The target is thiamine-phosphate synthase from Gammaproteobacteria, an enzyme of vitamin B1 biosynthesis. Its site is a mostly helical patch of alanines and leucines, bordered by charged side chains and short loops. The binder is a 66-residue helical minibinder. All structures and binding outcomes here are computed, and none has been checked by experiment.

Target sequence: MKLRGLYAITDSQLLDGGRLLPYVEAALKGGARLLQYRDKSTDASRRLREAEALRELCARYGATLLINDDAELAARLGVSVHLGQTDGSLAAARALLGRDAVIGGTCHASLDLAEQAIAEGASYVAFGRFFNSQTKPGAPAASVELLEQAKARFNVPRVAIGGVTLDNAPELIARGADMIAVIHALFAADSPAEVEQRARAFSQLFETR

Starting binder: MSLEEEQERHIRELRERKYNYSDEFMEMVYERMVERGYSEELKERYLKAFEAVKRRKAAGGDPPSQ

The two are predicted to dock like this:
């Protein structure tokens, strides 16, 4: 099963000031298997530069790079993509990226959205938000039972996202998450060494079973 | 699901105008279909859908209003 483990997601505020590459490399050293480049800016040249650098870095560690939202950028770089509900179709992304690309779809707390994403060619389905965090409380809450239901209905890997920490991740994994997507609990750190330690701790949760 | 089946869904989406893709995106898709050896029938159907989208944009004249 190739899609299993720590799924690191970047955040431009947490990783500003030259932290992007050192912190991502630390996460990869700690065992992150997937990295999503997530940048909300409109600075296309910086996004291309950063994604190119991340592509090289992920290749060195055998990790999968995914671009958030932007299938054209993913195609330009020959990498993978994660799409939300308004970011274009998964079928079009598959048509552009080919058989081998990993294509993920945001499914919120809905098995129906997951079924649709799979029918459109998704490699994995992502459910969330499972836990409240510093993010807006208006986001739909997903229960861990959703993971069990998805595991019973579908063969594709499941990503759990939203408020995930070292304390709550074991239950998500036990209930059916193949991947744990982490932003703040991984990257809100004072040094690359701390990021590496956190990434290792998350990754080890998948080794105990 | 085969790549051809997924490409057929994408062609349907273009005909239904479900998403608004740039000409550059659609050109990239075609280039990848050629590289991957898709059937001539499917490539022709894709080009037909792509040209129909281009004609709709051009028929908007000098304001590009549809």
């Amino acid at each position: 099963m190739k899609l299993r483990g720590l799924y690191a997601i970047t955040d431009s505020q947490l990783l500003d000031g030259g932290r992007l590459l050192p912190y991502v490399e630390a996460a990869l050293k700690g065992g992150a298997r997937l990295l999503q480049y997530r940048d909300k800016s409109t600075d296309a040249s910086r996004r291309l530069r950063e994604a190119e650098a991340l592509r090289e870095l992920c290749a060195r560690y055998g990790a999968t790079l995914l671009i958030n939202d932007d299938a054209e950028l993913a195609a330009r770089l020959g990498v993978s993509v994660h799409l939300g509900q308004t970011d274009g179709s998964l079928a079009a992304a598959r048509a552009l990226l080919g058989r081998d690309a990993v294509i993920g779809g945001t499914c919120h707390a809905s098995l129906d959205l997951a079924e649709q994403a799979i029918a459109e060619g998704a490699s994995y389905v992502a459910f969330g938000r499972f836990f409240n965090s510093q993010t807006k409380p208006g986001a739909p809450a997903a229960s861990v039972e959703l993971l069990e239901q998805a595991k019973a209905r579908f063969n594709v890997p499941r990503v759990a996202i939203g408020g995930v920490t070292l304390d709550n991740a074991p239950e998500l994994i036990a209930r059916g998450a193949d991947m744990i997507a982490v932003i703040h609990a991984l990257f809100a750190a004072d040094s690359p060494a701390e990021v590496e330690q956190r990434a290792r701790a998350f990754s080890q949760l998948f080794e105990t079973r | 699901m085969s790549l051809e089946e997924e490409q057929e869904r994408h062609i349907r989406e273009l005909r239904e105008r479900k998403y608004n893709y740039s000409d550059e995106f659609m050109e990239m898709v075609y280039e990848r279909m050629v590289e991957r050896g898709y059937s001539e029938e499917l490539k022709e159907r894709y080009l037909k859908a792509f040209e129909a989208v281009k004609r709709r944009k051009a028929a908007g004249g000098d304001p590009p209003s549809q």

Substitutions are always in the binder. Each mutant is built from and compared with the reference, the best design so far.

## Mutant 1

The predicted effect of p.Tyr19Leu on binding is negative. Binder Tyr19 rests against target Gly88 and Ser89, and with leucine the complex cannot be modelled reliably. A flat ring may suit this loop better than a branched chain.

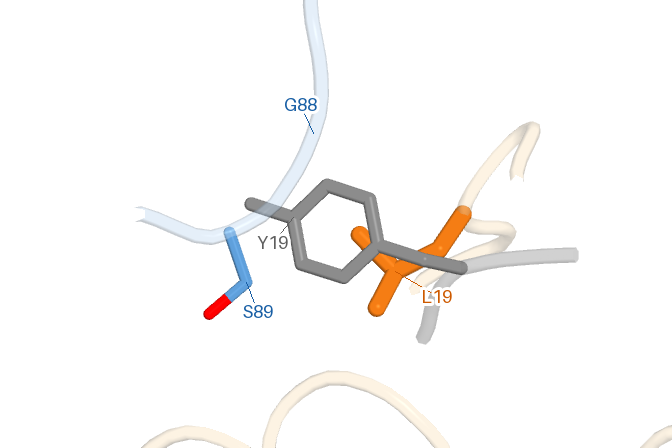
p.Tyr19Leu is shown with the old side chain in gray, the new in orange, and target Gly88 and Ser89 in blue. Each close-up shows one of several predicted models, with close polar atoms joined by dashes; the discussion ignores those that don't recur across predictions.

## Mutant 2

p.Glu6Ala is predicted to be a far better binder and becomes the reference. Alanine keeps the contact between helix 1 and target Arg94. Binder Met1 shifts from target Ala119 to Glu120 and Gly121, and binder Arg9 gains a salt bridge to target Glu120, although binder Arg36 loses its hydrogen bond to target Leu97. Removing a long, acidic side chain probably lets the helix settle near that glutamate.

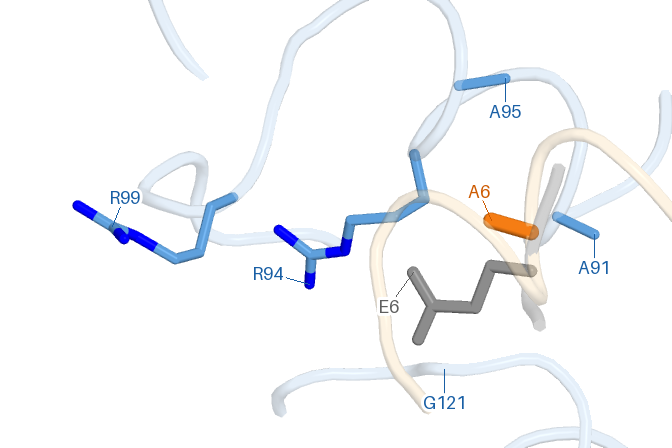
p.Glu6Ala is shown with target Ala91, Arg94 and Ala95.

## Mutant 3

The p.Arg9Glu/p.Phe25Met mutant looks like a large step backward in predicted binding. Binder position 9 loses its salt bridge to target Glu120 and now carries the same charge. Binder Met25 reaches the same target residues as phenylalanine (Glu72, Ala92 and Leu96), perhaps less snugly. Either substitution could be responsible.

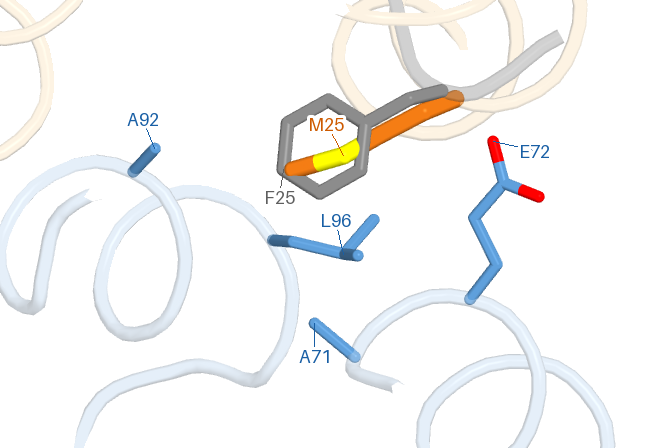
p.Phe25Met is shown with target Glu72, Ala92 and Leu96.

## Mutant 4

The binder receives p.Phe25Asp/p.Arg32Val, and the predicted outcome is a steep decline. No reliable placement emerges. In the reference, both positions touch target Leu96, and binder Arg32 hydrogen-bonds to the backbone of target Ala75. Aspartate would bring charge onto a nonpolar surface, and valine's side chain cannot make that bond.

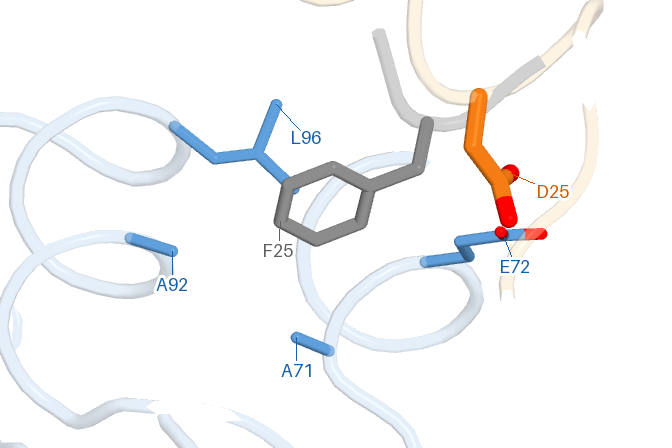
p.Phe25Asp is laid onto the reference pose beside target Glu72, Ala92 and Leu96.

## Mutant 5

The computed effect of p.Glu24Ser/p.Tyr38His on binding is positive, and both substitutions are carried forward. Binder Glu24 only grazes target Glu72, whereas serine hydrogen-bonds to it. Binder position 38 makes no lasting contact in either form, so trading an acid for a hydrogen-bond donor is the likelier cause, though it is not tested alone.

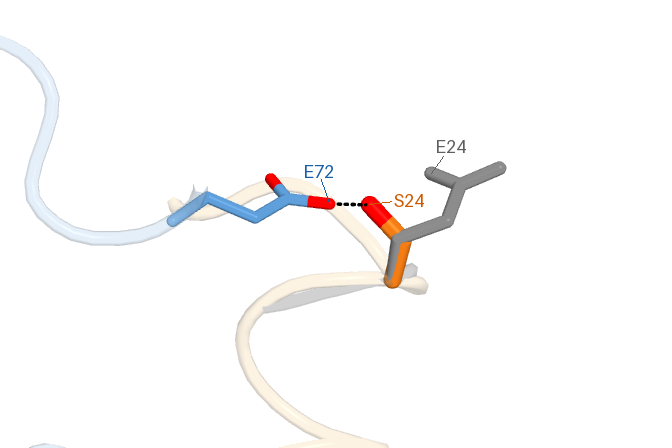
p.Glu24Ser is shown beside target Glu72.

## Mutant 6

p.Gln7Met is probably a neutral change in predicted binding and is not kept. Both side chains merely brush target Ala95, so a more hydrophobic one seems to have little to bury against.

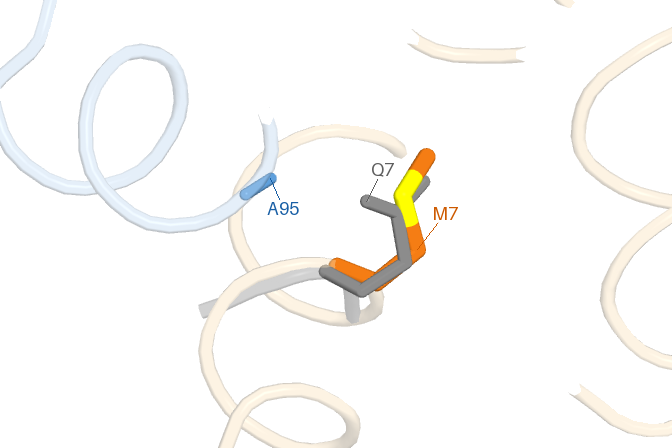
p.Gln7Met is shown beside target Ala95.

## Mutant 7

The p.Gln7Val/p.His10Trp/p.Tyr21Ser mutant looks like an improvement in the predictions and becomes the reference. Binder Trp10 lies against target Ser89 and Ala92, where histidine touches Ala92 and Ala95. Binder Ser21 gives up all of tyrosine's steady contacts, including hydrogen bonds to target Ser89, and binder Val7 stays marginal. The broad indole may make up for the lost tyrosine, but the contributions cannot be separated.

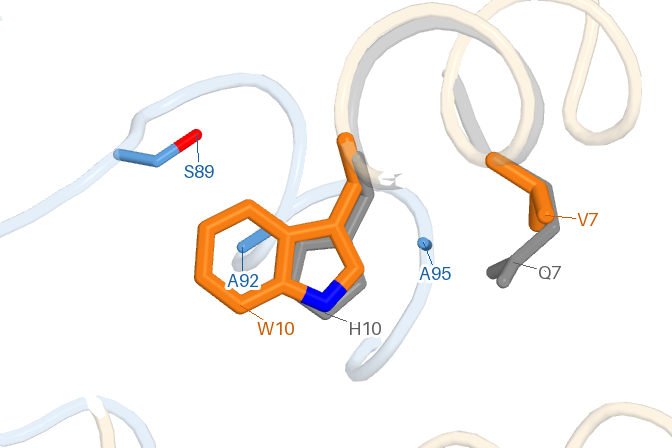
p.Gln7Val/p.His10Trp is shown with target Ser89, Ala92 and Ala95.

## Mutant 8

With p.Ala6Ile/p.Ser24Asn/p.Arg32Val, the expected outcome for binding is a sharp decline. The binder has no dependable docked position. Isoleucine may crowd target Arg94 and Ala95, asparagine may disturb the bond to target Glu72, and valine cannot replace arginine's bond to target Ala75.

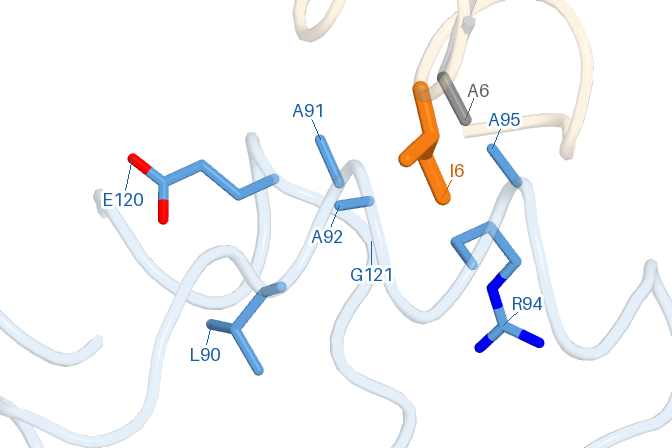
p.Ala6Ile is laid onto the reference pose near target Ala91, Arg94, Ala95 and Glu120.

## Mutant 9

The modelled effect of p.Arg9Leu/p.Ser22Asn/p.Arg32Glu on binding is negative. Binder Leu9 still meets target Ala91 and Glu120, and binder position 22 remains peripheral. Binder Glu32 loses the bond to the backbone of target Ala75 and most contact with target Leu96, plausibly the main cost. Binder Met1 also leaves target Gly121.

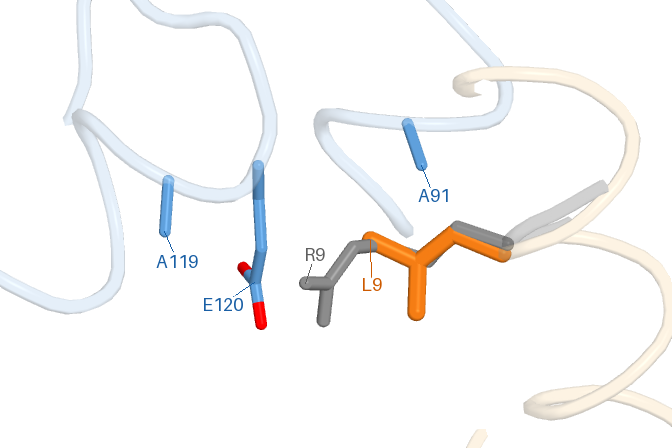
p.Arg9Leu is shown with target Ala91, Ala119 and Glu120.

## Mutant 10

p.Ala6Glu/p.Phe25Trp is predicted to be a far worse binder. Its placement is too uncertain to assign contacts. Restoring glutamate beside target Arg94 reverses a large earlier gain, which could be explanation enough. Tryptophan may also be too bulky against target Ala92 and Leu96.

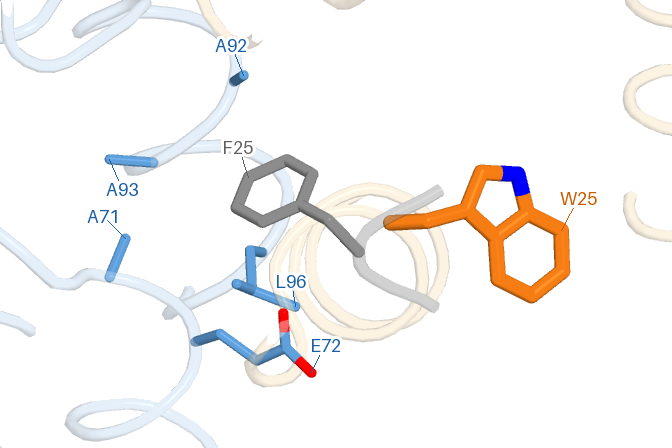
p.Phe25Trp is laid onto the reference pose beside target Glu72, Ala92 and Leu96.

## Mutant 11

The p.Phe25Asp mutant looks like a major setback for predicted binding. Binder Phe25 covers target Ala92 and Leu96, and this substitution alone leaves no trustworthy model of the complex. Hydrophobic burial here appears central, and a carboxylate would be costly to strip of water.

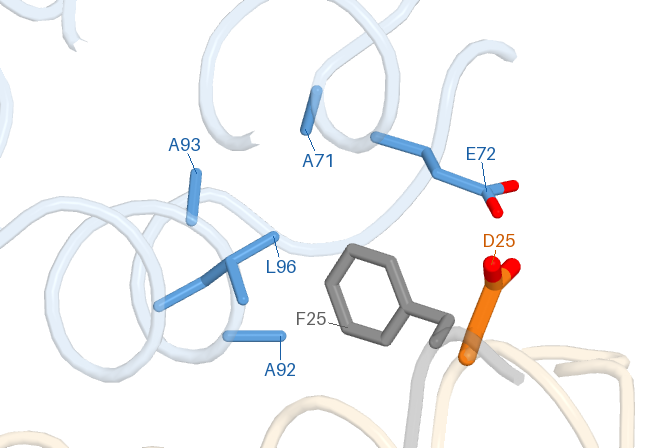
p.Phe25Asp is shown with target Glu72, Ala92 and Leu96.

## Mutant 12

The binder receives p.Trp10Phe, with essentially no change in predicted binding. Phenylalanine keeps the contact with target Ala92 and drops the one with Ser89, suggesting that a smaller ring is enough. The reference retains tryptophan.

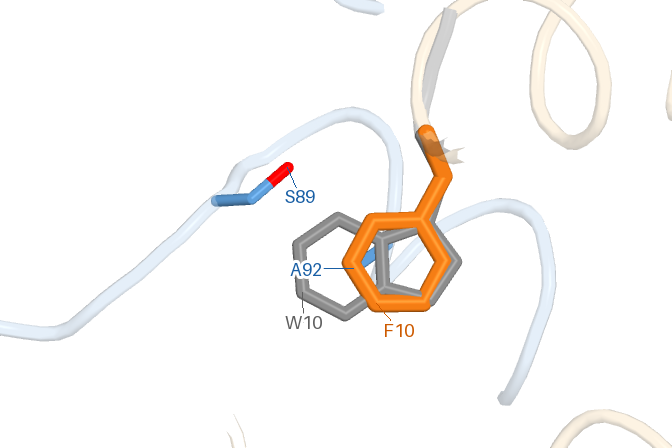
p.Trp10Phe is shown beside target Ser89 and Ala92.

## Mutant 13

The effect of p.Tyr19Leu on the current reference is predicted to be negative. Leucine fails to hold onto target Gly88 and Ser89, and a new contact between binder Met28 and target Leu96 does not compensate. The preference for tyrosine thus holds in both backgrounds.

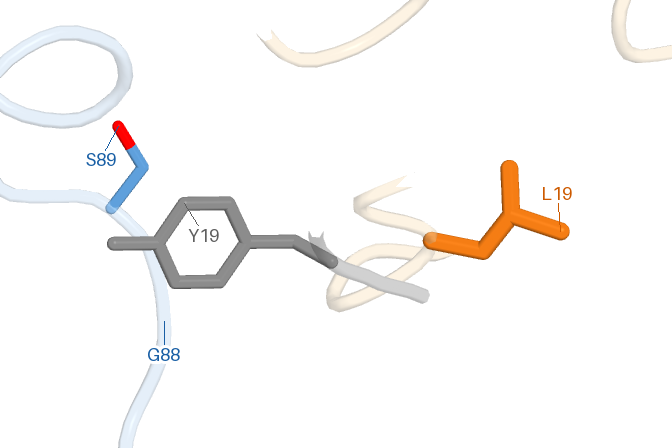
p.Tyr19Leu is shown beside target Gly88 and Ser89.

## Mutant 14

p.Glu13Leu/p.Arg36Tyr is expected to be a worse binder. Binder Leu13 removes a negative charge near target Glu120 but forfeits a hydrogen bond to target Ser89. At binder position 36, the bonds to the target backbone move from Ala95 and Leu96 to Leu96 and Gly98. Either the lost bond or the shifted one may account for the result.

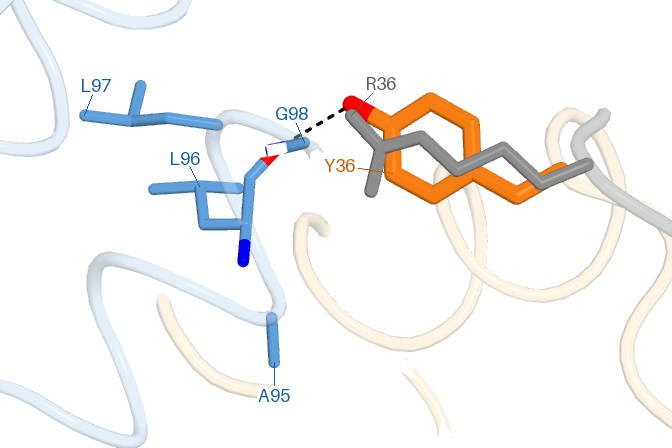
p.Arg36Tyr is shown with target Ala95, Leu96, Leu97 and Gly98.

## Mutant 15

The p.Tyr19Phe mutant looks like a step backward in modelled binding. The ring still lies on target Gly88 and Ser89, and the binder even gains contacts with target Glu72 and Leu96 elsewhere. Tyrosine's hydroxyl seems to matter, but the contacts do not show why.

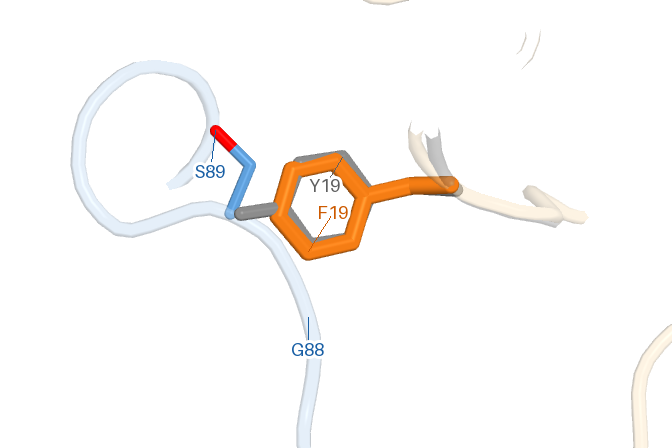
p.Tyr19Phe is shown beside target Gly88 and Ser89.

## Mutant 16

With p.Phe25Ala/p.Arg36His, the computed outcome for binding is a large decline. Binder Ala25 touches target Glu72 but no longer reaches Ala92 or Leu96. Binder His36 loses arginine's bonds to the backbone of target Ala95 and Leu96. Together, the shorter side chains probably loosen helix 2, despite new contacts from binder Ser22 and Met28.

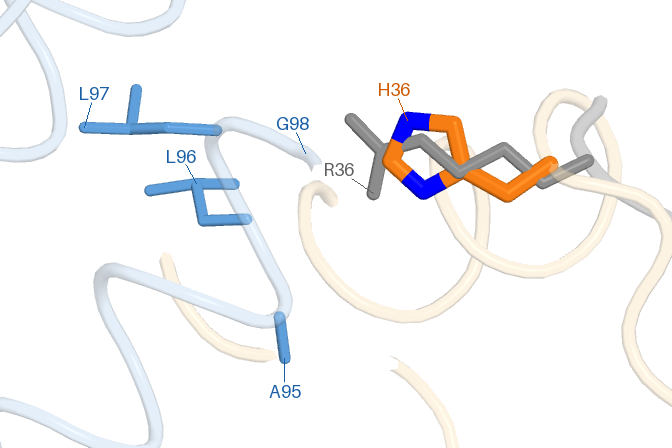
p.Arg36His is shown with target Ala95, Leu96, Leu97 and Gly98.

## Mutant 17

The predicted effect of p.Trp10Tyr/p.Lys48Arg on binding is neutral, and neither substitution is kept. Tyrosine covers target Ser89 and Ala92 as tryptophan does, consistent with a tolerance for different aromatic rings. Binder position 48, in helix 3, has no persistent target contact either way.

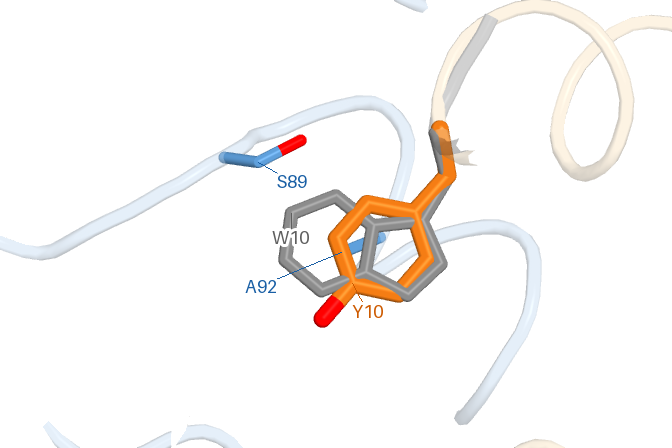
p.Trp10Tyr is shown beside target Ser89 and Ala92.

## Mutant 18

p.Ala6Gln is predicted to be a worse binder. Glutamine reaches target Glu120 and hydrogen-bonds to the backbone of target Ala119. However, binder Met1 loses target Glu120 and Gly121, and binder Leu3 loses target Arg99. Even an uncharged long side chain seems to displace the binder's N-terminus, so size probably matters here.

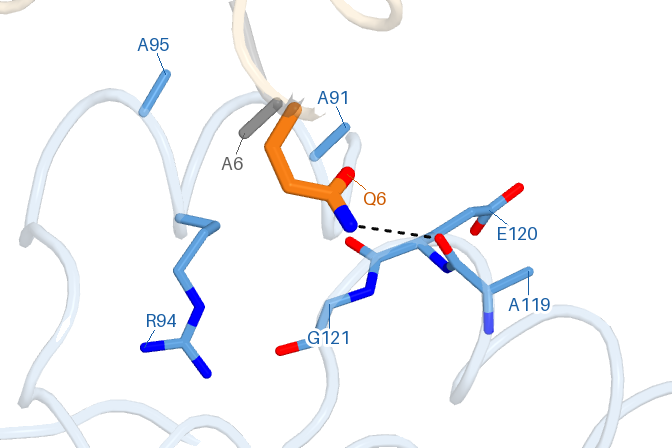
p.Ala6Gln is shown with target Arg94, Ala119, Glu120 and Gly121.

## Overall best

The best design is mutant 7, which carries p.Glu6Ala/p.Gln7Val/p.His10Trp/p.Tyr21Ser/p.Glu24Ser/p.Tyr38His relative to the start. Its predicted binding is far better than the starting binder's, and its interface is modelled with confidence.

Final binder: MSLEEAVERWIRELRERKYNSSDSFMEMVYERMVERGHSEELKERYLKAFEAVKRRKAAGGDPPSQ

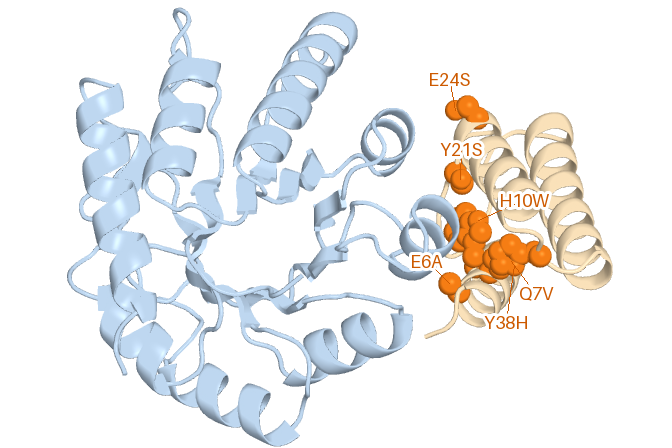
The final complex is shown with the target in pale blue, the binder in pale orange, and side chains that differ from the start as orange spheres.

## What the target wants

The predictions favor a hydrophobic center over target Ala92 and Leu96, supplied by binder Phe25 and Val29 and an aromatic ring at position 10, where tryptophan, phenylalanine and tyrosine fare alike. They also favor a small residue, alanine, at binder position 6 against target Arg94 and Ala95, and specifically tyrosine at binder position 19 against target Gly88 and Ser89.

Around this center, the favored designs place hydrogen bonds. Binder Arg32 and Arg36 reach the target backbone at Ala75, Ala95 and Leu96, binder Ser24 meets target Glu72, and binder Glu13 meets target Ser89. Support for these is less direct, since each is changed only alongside other substitutions.

The predictions argue against aspartate at binder position 25, long side chains at 6, and leucine or phenylalanine at 19. Every mutant that replaces binder Phe25, Arg9, Arg32 or Arg36 also ranks lower, so these are best retained.